A phenylalanine sits in the middle of the site on this target, a four-helix bundle protein, offering an aromatic ring among helices rich in charged side chains. The binder was a nanobody, numbered here sequentially rather than by an antibody scheme.

Target sequence: MNYNLPSHLSDLPVYRKAMDIITLSRSISTYLNHDLSYLNSDGSEDNDIYFSGDIVQQSTNLAPEIINAERERYSEKKHQHLESLERLTSKLYSNCRRLERSKSNGKDFLPILKDELKKFKTLQRNWMMTL

Starting nanobody: EVQLQASGGGFVQPGGSLRLSCAASGATSDTFGMGWFRQAPGKEREFVSAITLLTGESHYYADSVKGRFTISRDNSKNTVYLQMNSLRAEDTATYYCAWLGLGRDGGGYAYWGQGTQVTVSS

All structures and binding effects below were computed, not measured.

That ring, target Phe109, initially lay against nanobody Phe37, Leu100 and Trp112. Nearby, framework Glu44 and Arg45 formed salt bridges with target Lys107 and Asp108, while the CDR loops reached the target helix carrying Asp20, Thr23, Leu24 and Ser27. All changes were made in the nanobody, each mutant starting from the best design so far, the working design.

## Mutant 1

L54A, G107S and A110H came first. CDR2 Leu54 had packed against target Asp20, Thr23 and Leu24, while CDR3 Gly107 and Ala110 grazed target Thr30 and Phe109, respectively. The changes seemed to hurt predicted binding. Ala54 reached only Asp20, His110 met target Tyr31, and the pose shifted, breaking the Glu44 salt bridge. New backbone hydrogen bonds apparently could not compensate.

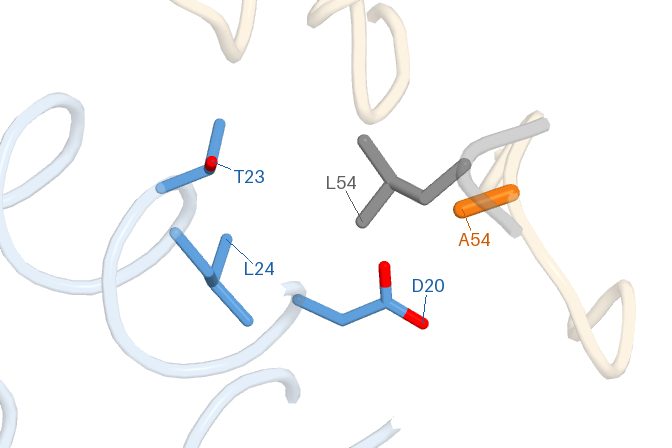
L54A beside target Asp20, Thr23 and Leu24, with the old side chain gray, the new one orange and target residues blue. These views use one predicted model apiece and draw its polar contacts as dashes; some don't hold up in repeat predictions, and the text doesn't count them.

## Mutant 2

This mutant combined F32Y, T55S and H59L. CDR1 Phe32 had rested on target Leu24 and Ser27, Thr55 had packed on target Arg16 and Asp20 and hydrogen-bonded to the latter, and His59 was peripheral. The set appeared favorable to modelled binding and became the working design. Tyr32 kept the ring's packing and added hydrogen bonds to target Ser27 and Tyr31, a plausible source of the gain. Ser55 preserved the bonds to Asp20, and Leu59 stayed peripheral.

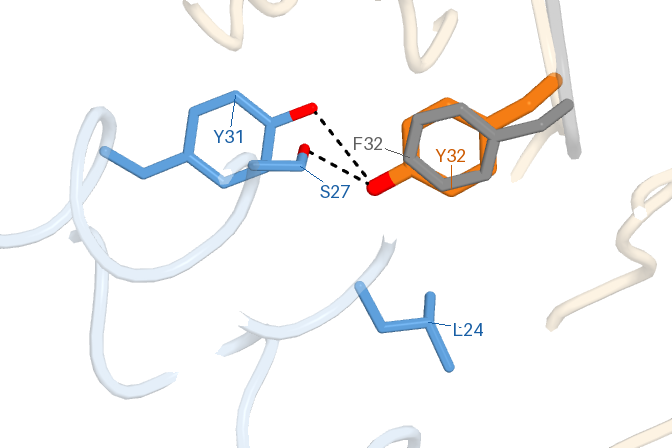
F32Y with target Leu24, Ser27 and Tyr31.

## Mutant 3

Y32S, L54K and L102H altered three residues that together covered the target helix from Asp20 to Tyr31. The variant was predicted to perform far worse than the working design. It adopted a different pose, with Ser32 and His102 disengaged and Lys54 against target Ser37. Making all three side chains more polar probably removed the packing that located the loops.

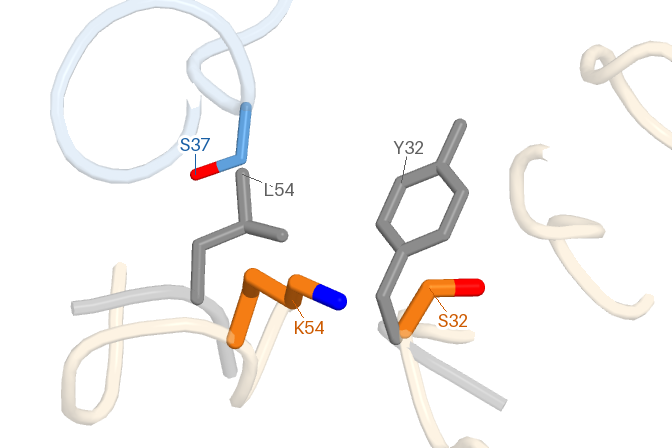
L54K and Y32S with target Ser37, the old binder laid onto the new pose.

## Mutant 4

Y32R and L54H replaced two of the same helix contacts, and Y109F altered a CDR3 residue whose backbone hydrogen-bonded to target Tyr31. These changes seemed to hurt predicted binding badly. No reliable pose emerged, so I can only infer that arginine and histidine were poor partners for the nonpolar surface around target Leu24.

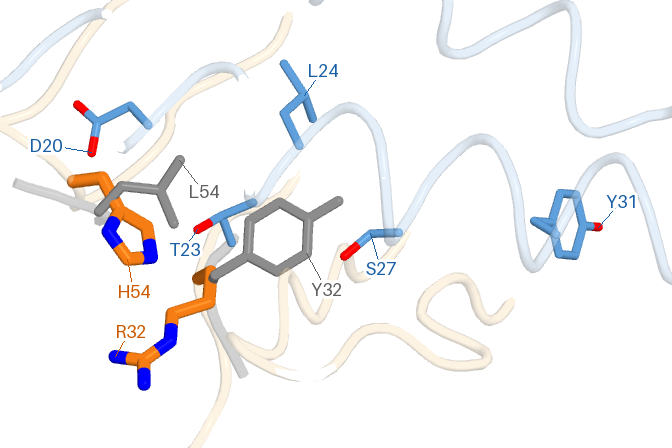
L54H and Y32R with target Asp20, Thr23, Leu24, Ser27 and Tyr31.

## Mutant 5

Next came T52L, L100Q and G107S. Leu100 had packed on target Phe109, whereas Thr52 and Gly107 only brushed target Ile112 and Thr30. In the working design, the trio appeared highly unfavorable to computed binding. Gln100 still met the ring, though a polar amide probably suited it less. Leu52 reached target Leu24 and Ile112, but Leu54 lost Leu24, suggesting crowding.

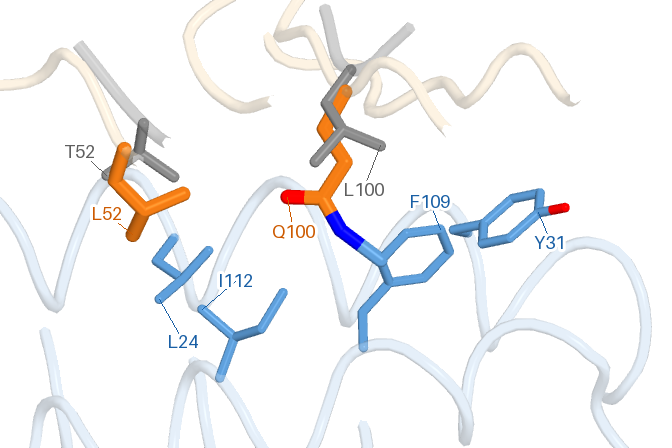
L100Q and T52L with target Leu24, Tyr31, Phe109 and Ile112.

## Mutant 6

T52E, L102V and G106S replaced a threonine near target Ile112, a leucine on target Thr23 and Ser27, and a glycine skimming the same helix. This variant was predicted to fare far worse than the working design. The model could not place it confidently. A carboxylate beside hydrophobic Ile112 was one suspect, and the shorter side chain at 102 another.

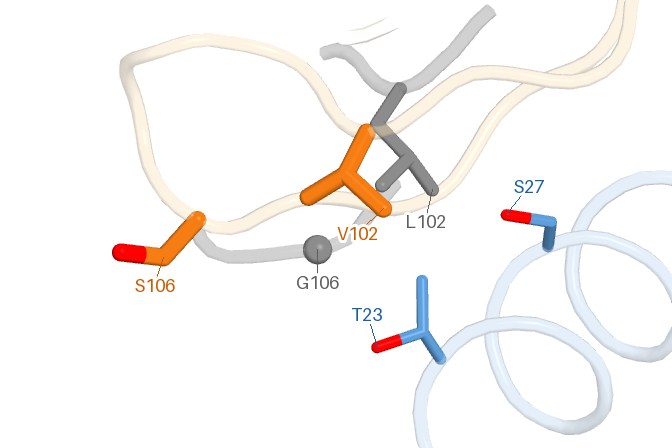
L102V and G106S with target Thr23 and Ser27.

## Mutant 7

L54Y, L59D and L100H changed the leucines on target Leu24 and Phe109, plus one lying loosely by target Asp115 and Lys119. The combination seemed very damaging to predicted binding. There was no trustworthy pose to inspect, but disturbing the hydrophobic contacts on both helices at once was a likely cause.

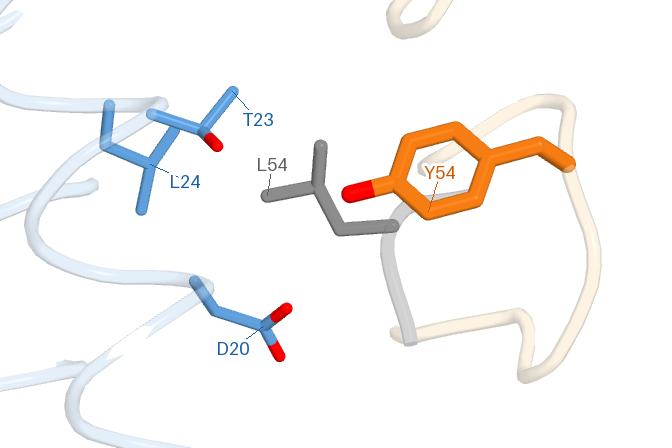
L54Y with target Asp20, Thr23 and Leu24, the variant laid onto the earlier design's pose.

## Mutant 8

L54V, L102Y and G106K revisited the two leucines flanking target Thr23 and the glycine near target Arg26. Together they appeared strongly unfavorable to modelled binding. Val54 kept leucine's partners, but Tyr102 and Lys106 found no lasting contact. Tyr32 lost target Leu24 and its Ser27 hydrogen bond, and the Glu44 salt bridge broke, so the bulkier CDR3 may have unsettled the wider interface.

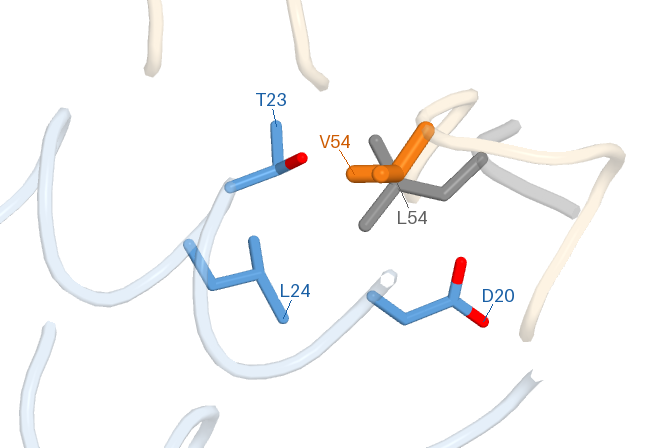
L54V with target Asp20, Thr23 and Leu24.

## Mutant 9

Y32F removed the hydroxyl from the ring bonded to target Ser27 and Tyr31, while G33V and G56I replaced glycines with no stable target contact. The variant was predicted to outperform the working design and replaced it. Phe32 covered target Thr23, Leu24 and Ser27, Val33 packed on target Phe109, and Ile56 grazed target Lys17 and Asp20. Filling the space beside Phe109 probably helped, although no mutant isolated that change. Evidently the tyrosine's hydrogen bonds were dispensable here.

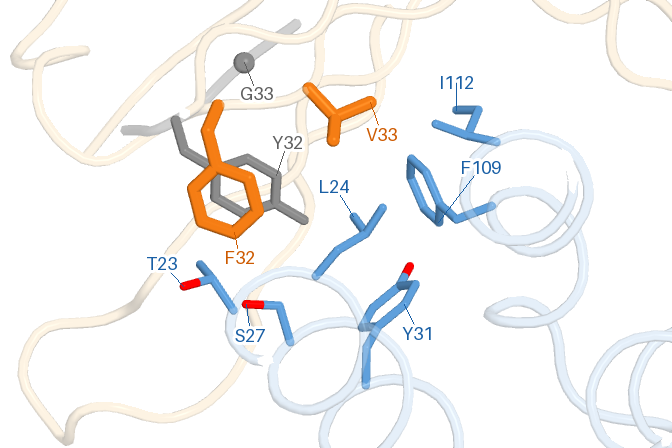
Y32F and G33V with target Thr23, Leu24, Ser27, Tyr31, Phe109 and Ile112.

## Mutant 10

V33I enlarged the valine on target Phe109, and G101D and L102Y changed residues lightly touching target Ser27. The changes seemed to hurt predicted binding. Yet Ile33 added target Leu24, Asp101 hydrogen-bonded to Ser27 through the backbone, and Tyr102 spread along the helix. Tyr60 lost target Lys119 and Gly108 its bond to target Thr30, but the contacts did not clearly explain the decline.

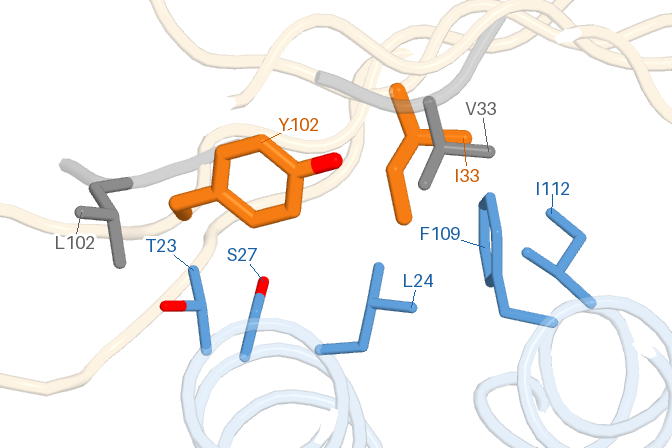
V33I and L102Y with target Thr23, Leu24, Ser27, Phe109 and Ile112.

## Mutant 11

This mutant carried T52V, G107L and G108K. Thr52 had brushed target Ile112 and Glu116, Gly107 had grazed target Thr30, and Gly108 had made a backbone hydrogen bond to it. The set appeared favorable to computed binding and was carried forward. Val52 remained a light contact, and neither Leu107 nor Lys108 held the target. However, nanobody Tyr109 now packed on target Thr30 and Tyr31, so replacing two flexible glycines may have helped indirectly by reshaping CDR3.

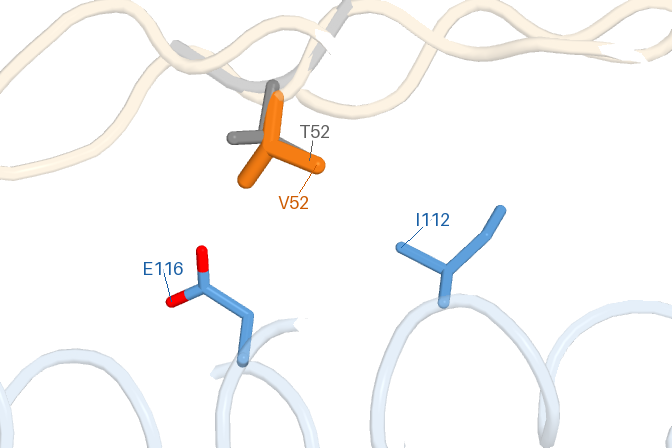
T52V with target Ile112 and Glu116.

## Mutant 12

F32L, L102I and Y109W followed. Phe32 had covered target Thr23, Leu24 and Ser27, Leu102 had skimmed that stretch, and Tyr109 had rested on target Thr30, Tyr31 and His34. The variant was predicted to perform worse than the working design. Trp109 kept all those partners and Ile102 stayed marginal, but Leu32 retained only Thr23, pointing to the lost ring as the likeliest cost.

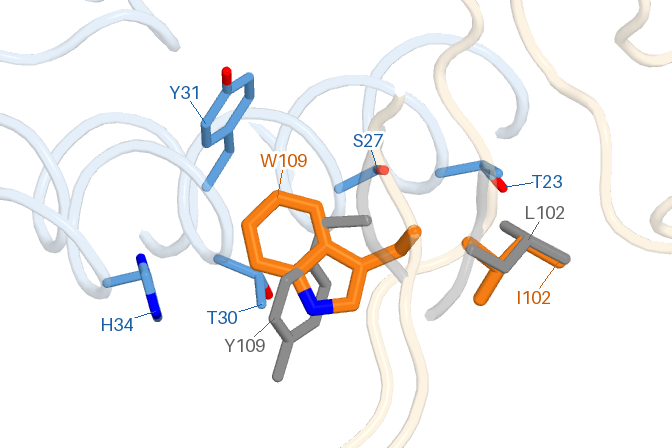
Y109W and L102I with target Thr23, Ser27, Thr30, Tyr31 and His34.

## Mutant 13

F32Y and V33I enlarged the residues on target Leu24 and Phe109, while S55E replaced the serine bonded to target Asp20. These changes seemed to weaken predicted binding. Glu55 traded those bonds for a salt bridge with target Arg16. Ile33 gained target Leu24 and Ile112, but Tyr32 lost steady contact. Tyrosine had fitted there beside Gly33, so the two larger neighbors may have competed for room.

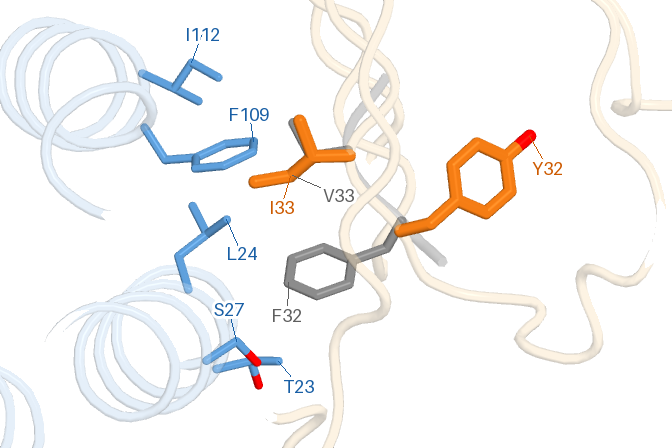
V33I and F32Y with target Thr23, Leu24, Ser27, Phe109 and Ile112.

## Mutant 14

I56R, Y109V and A110R replaced an isoleucine near target Lys17, the tyrosine on target Thr30, Tyr31 and His34, and an alanine against target Tyr31 and Phe109. The trio appeared very unfavorable to modelled binding. Arg56 brought positive charge close to Lys17, Val109 disengaged, and Arg110 kept only Tyr31. Repulsion and lost packing probably compounded each other.

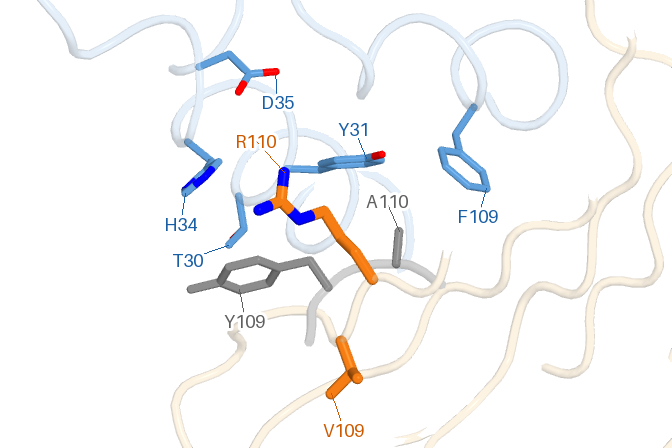
Y109V and A110R with target Thr30, Tyr31, His34, Asp35 and Phe109.

## Mutant 15

Here the changes were L54I, S58L and L102E. Leu54 had packed on target Asp20 and Thr23, Ser58 had lain loosely among charged target residues, and Leu102 had brushed target Thr23 and Ser27. The variant was predicted to do far worse than the working design. Ile54 lost Thr23, Leu58 gained nothing, and Glu102 made no lasting contact. Phe32 also lost target Leu24 and Ser27, suggesting that its seating depended on the surrounding leucines.

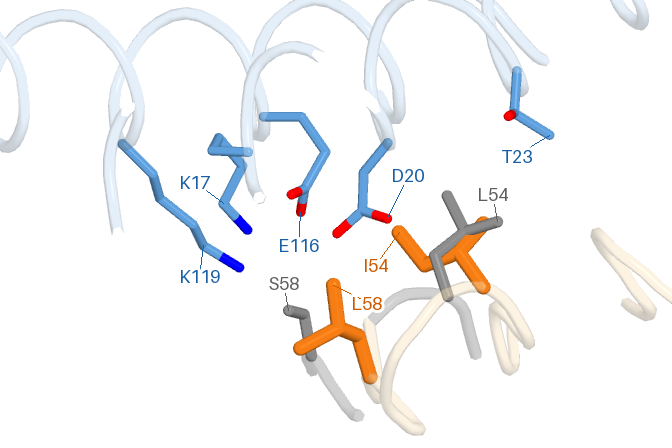
S58L and L54I with target Lys17, Asp20, Thr23, Glu116 and Lys119.

## Mutant 16

I56F and L59Y changed light contacts near target Lys17 and Lys119, and Y109I replaced the ring on target Thr30, Tyr31 and His34. The changes seemed not to matter for predicted binding, and the working design stayed. Phe56 packed on target Pro13, Arg16 and Lys17, Tyr59 had no steady partner, and Ile109 exchanged His34 for target Ser27. Gains and losses may have cancelled.

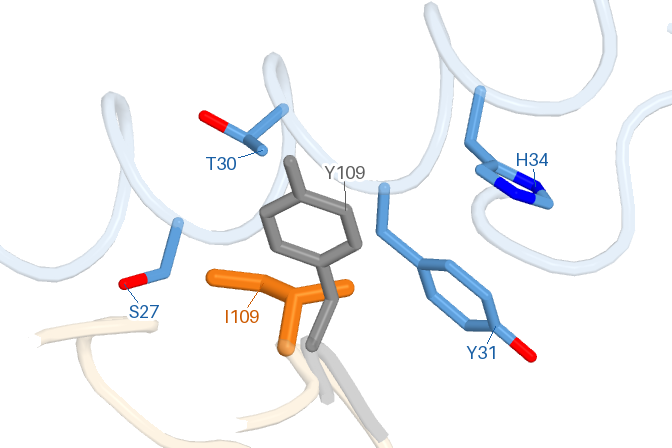
Y109I with target Ser27, Thr30, Tyr31 and His34.

## Mutant 17

V33L, L59F and Y109F altered the valine on target Phe109, the leucine by target Lys119, and the tyrosine spanning target Thr30, Tyr31 and His34. The set appeared unfavorable to computed binding. Leu33 added target Ile112 and Phe59 remained marginal, but the new phenylalanine at 109 held only Thr30. That reduced coverage, or crowding at 33, could account for the decline.

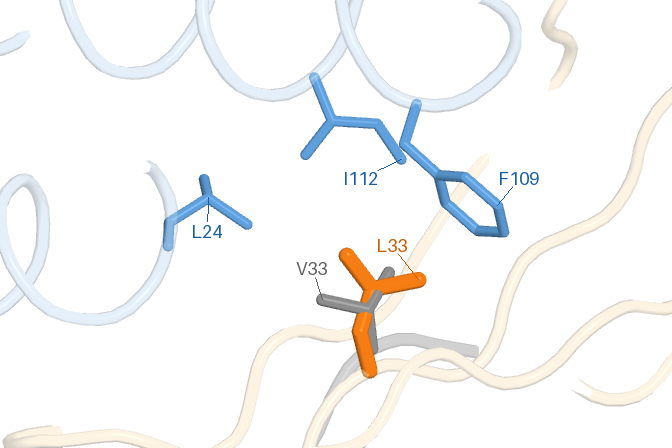
V33L with target Leu24, Phe109 and Ile112.

## What the target wants

Mutant 11 was the best overall, with a confidently modelled interface and far better predicted binding than the start. It carried G33V, T52V, T55S, G56I, H59L, G107L and G108K.

Final nanobody: EVQLQASGGGFVQPGGSLRLSCAASGATSDTFVMGWFRQAPGKEREFVSAIVLLSIESLYYADSVKGRFTISRDNSKNTVYLQMNSLRAEDTATYYCAWLGLGRDGLKYAYWGQGTQVTVSS

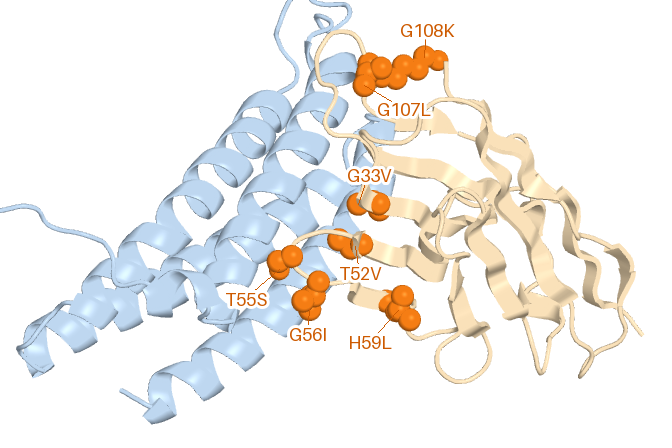
The final complex, with the target pale blue, the binder pale orange and side chains that differ from the start as orange spheres.

The predictions favored a hydrophobic collar around target Phe109, built from nanobody Val33, Phe37, Leu100, Ala110 and Trp112. Nanobody Phe47 and Ala50 extended it over target Ile112, while Glu44, Arg45 and Tyr60 supplied polar contacts to target Lys107, Asp108 and Glu116. Those supporting framework residues were never varied.

Along the other helix, the predictions favored an aromatic ring at nanobody position 32, leucines at 54 and 102, a small hydroxyl side chain at 55 for target Asp20, and a large side chain at 109 covering target Thr30 and Tyr31. Every mutant replacing Leu54, Leu100 or Leu102 fared worse, as did those enlarging Val33, although the changes always came in groups. On that evidence, the things to avoid were polar or charged replacements in the hydrophobic patches, positive charge beside target Lys17, and extra bulk that gained one contact by displacing a neighbor.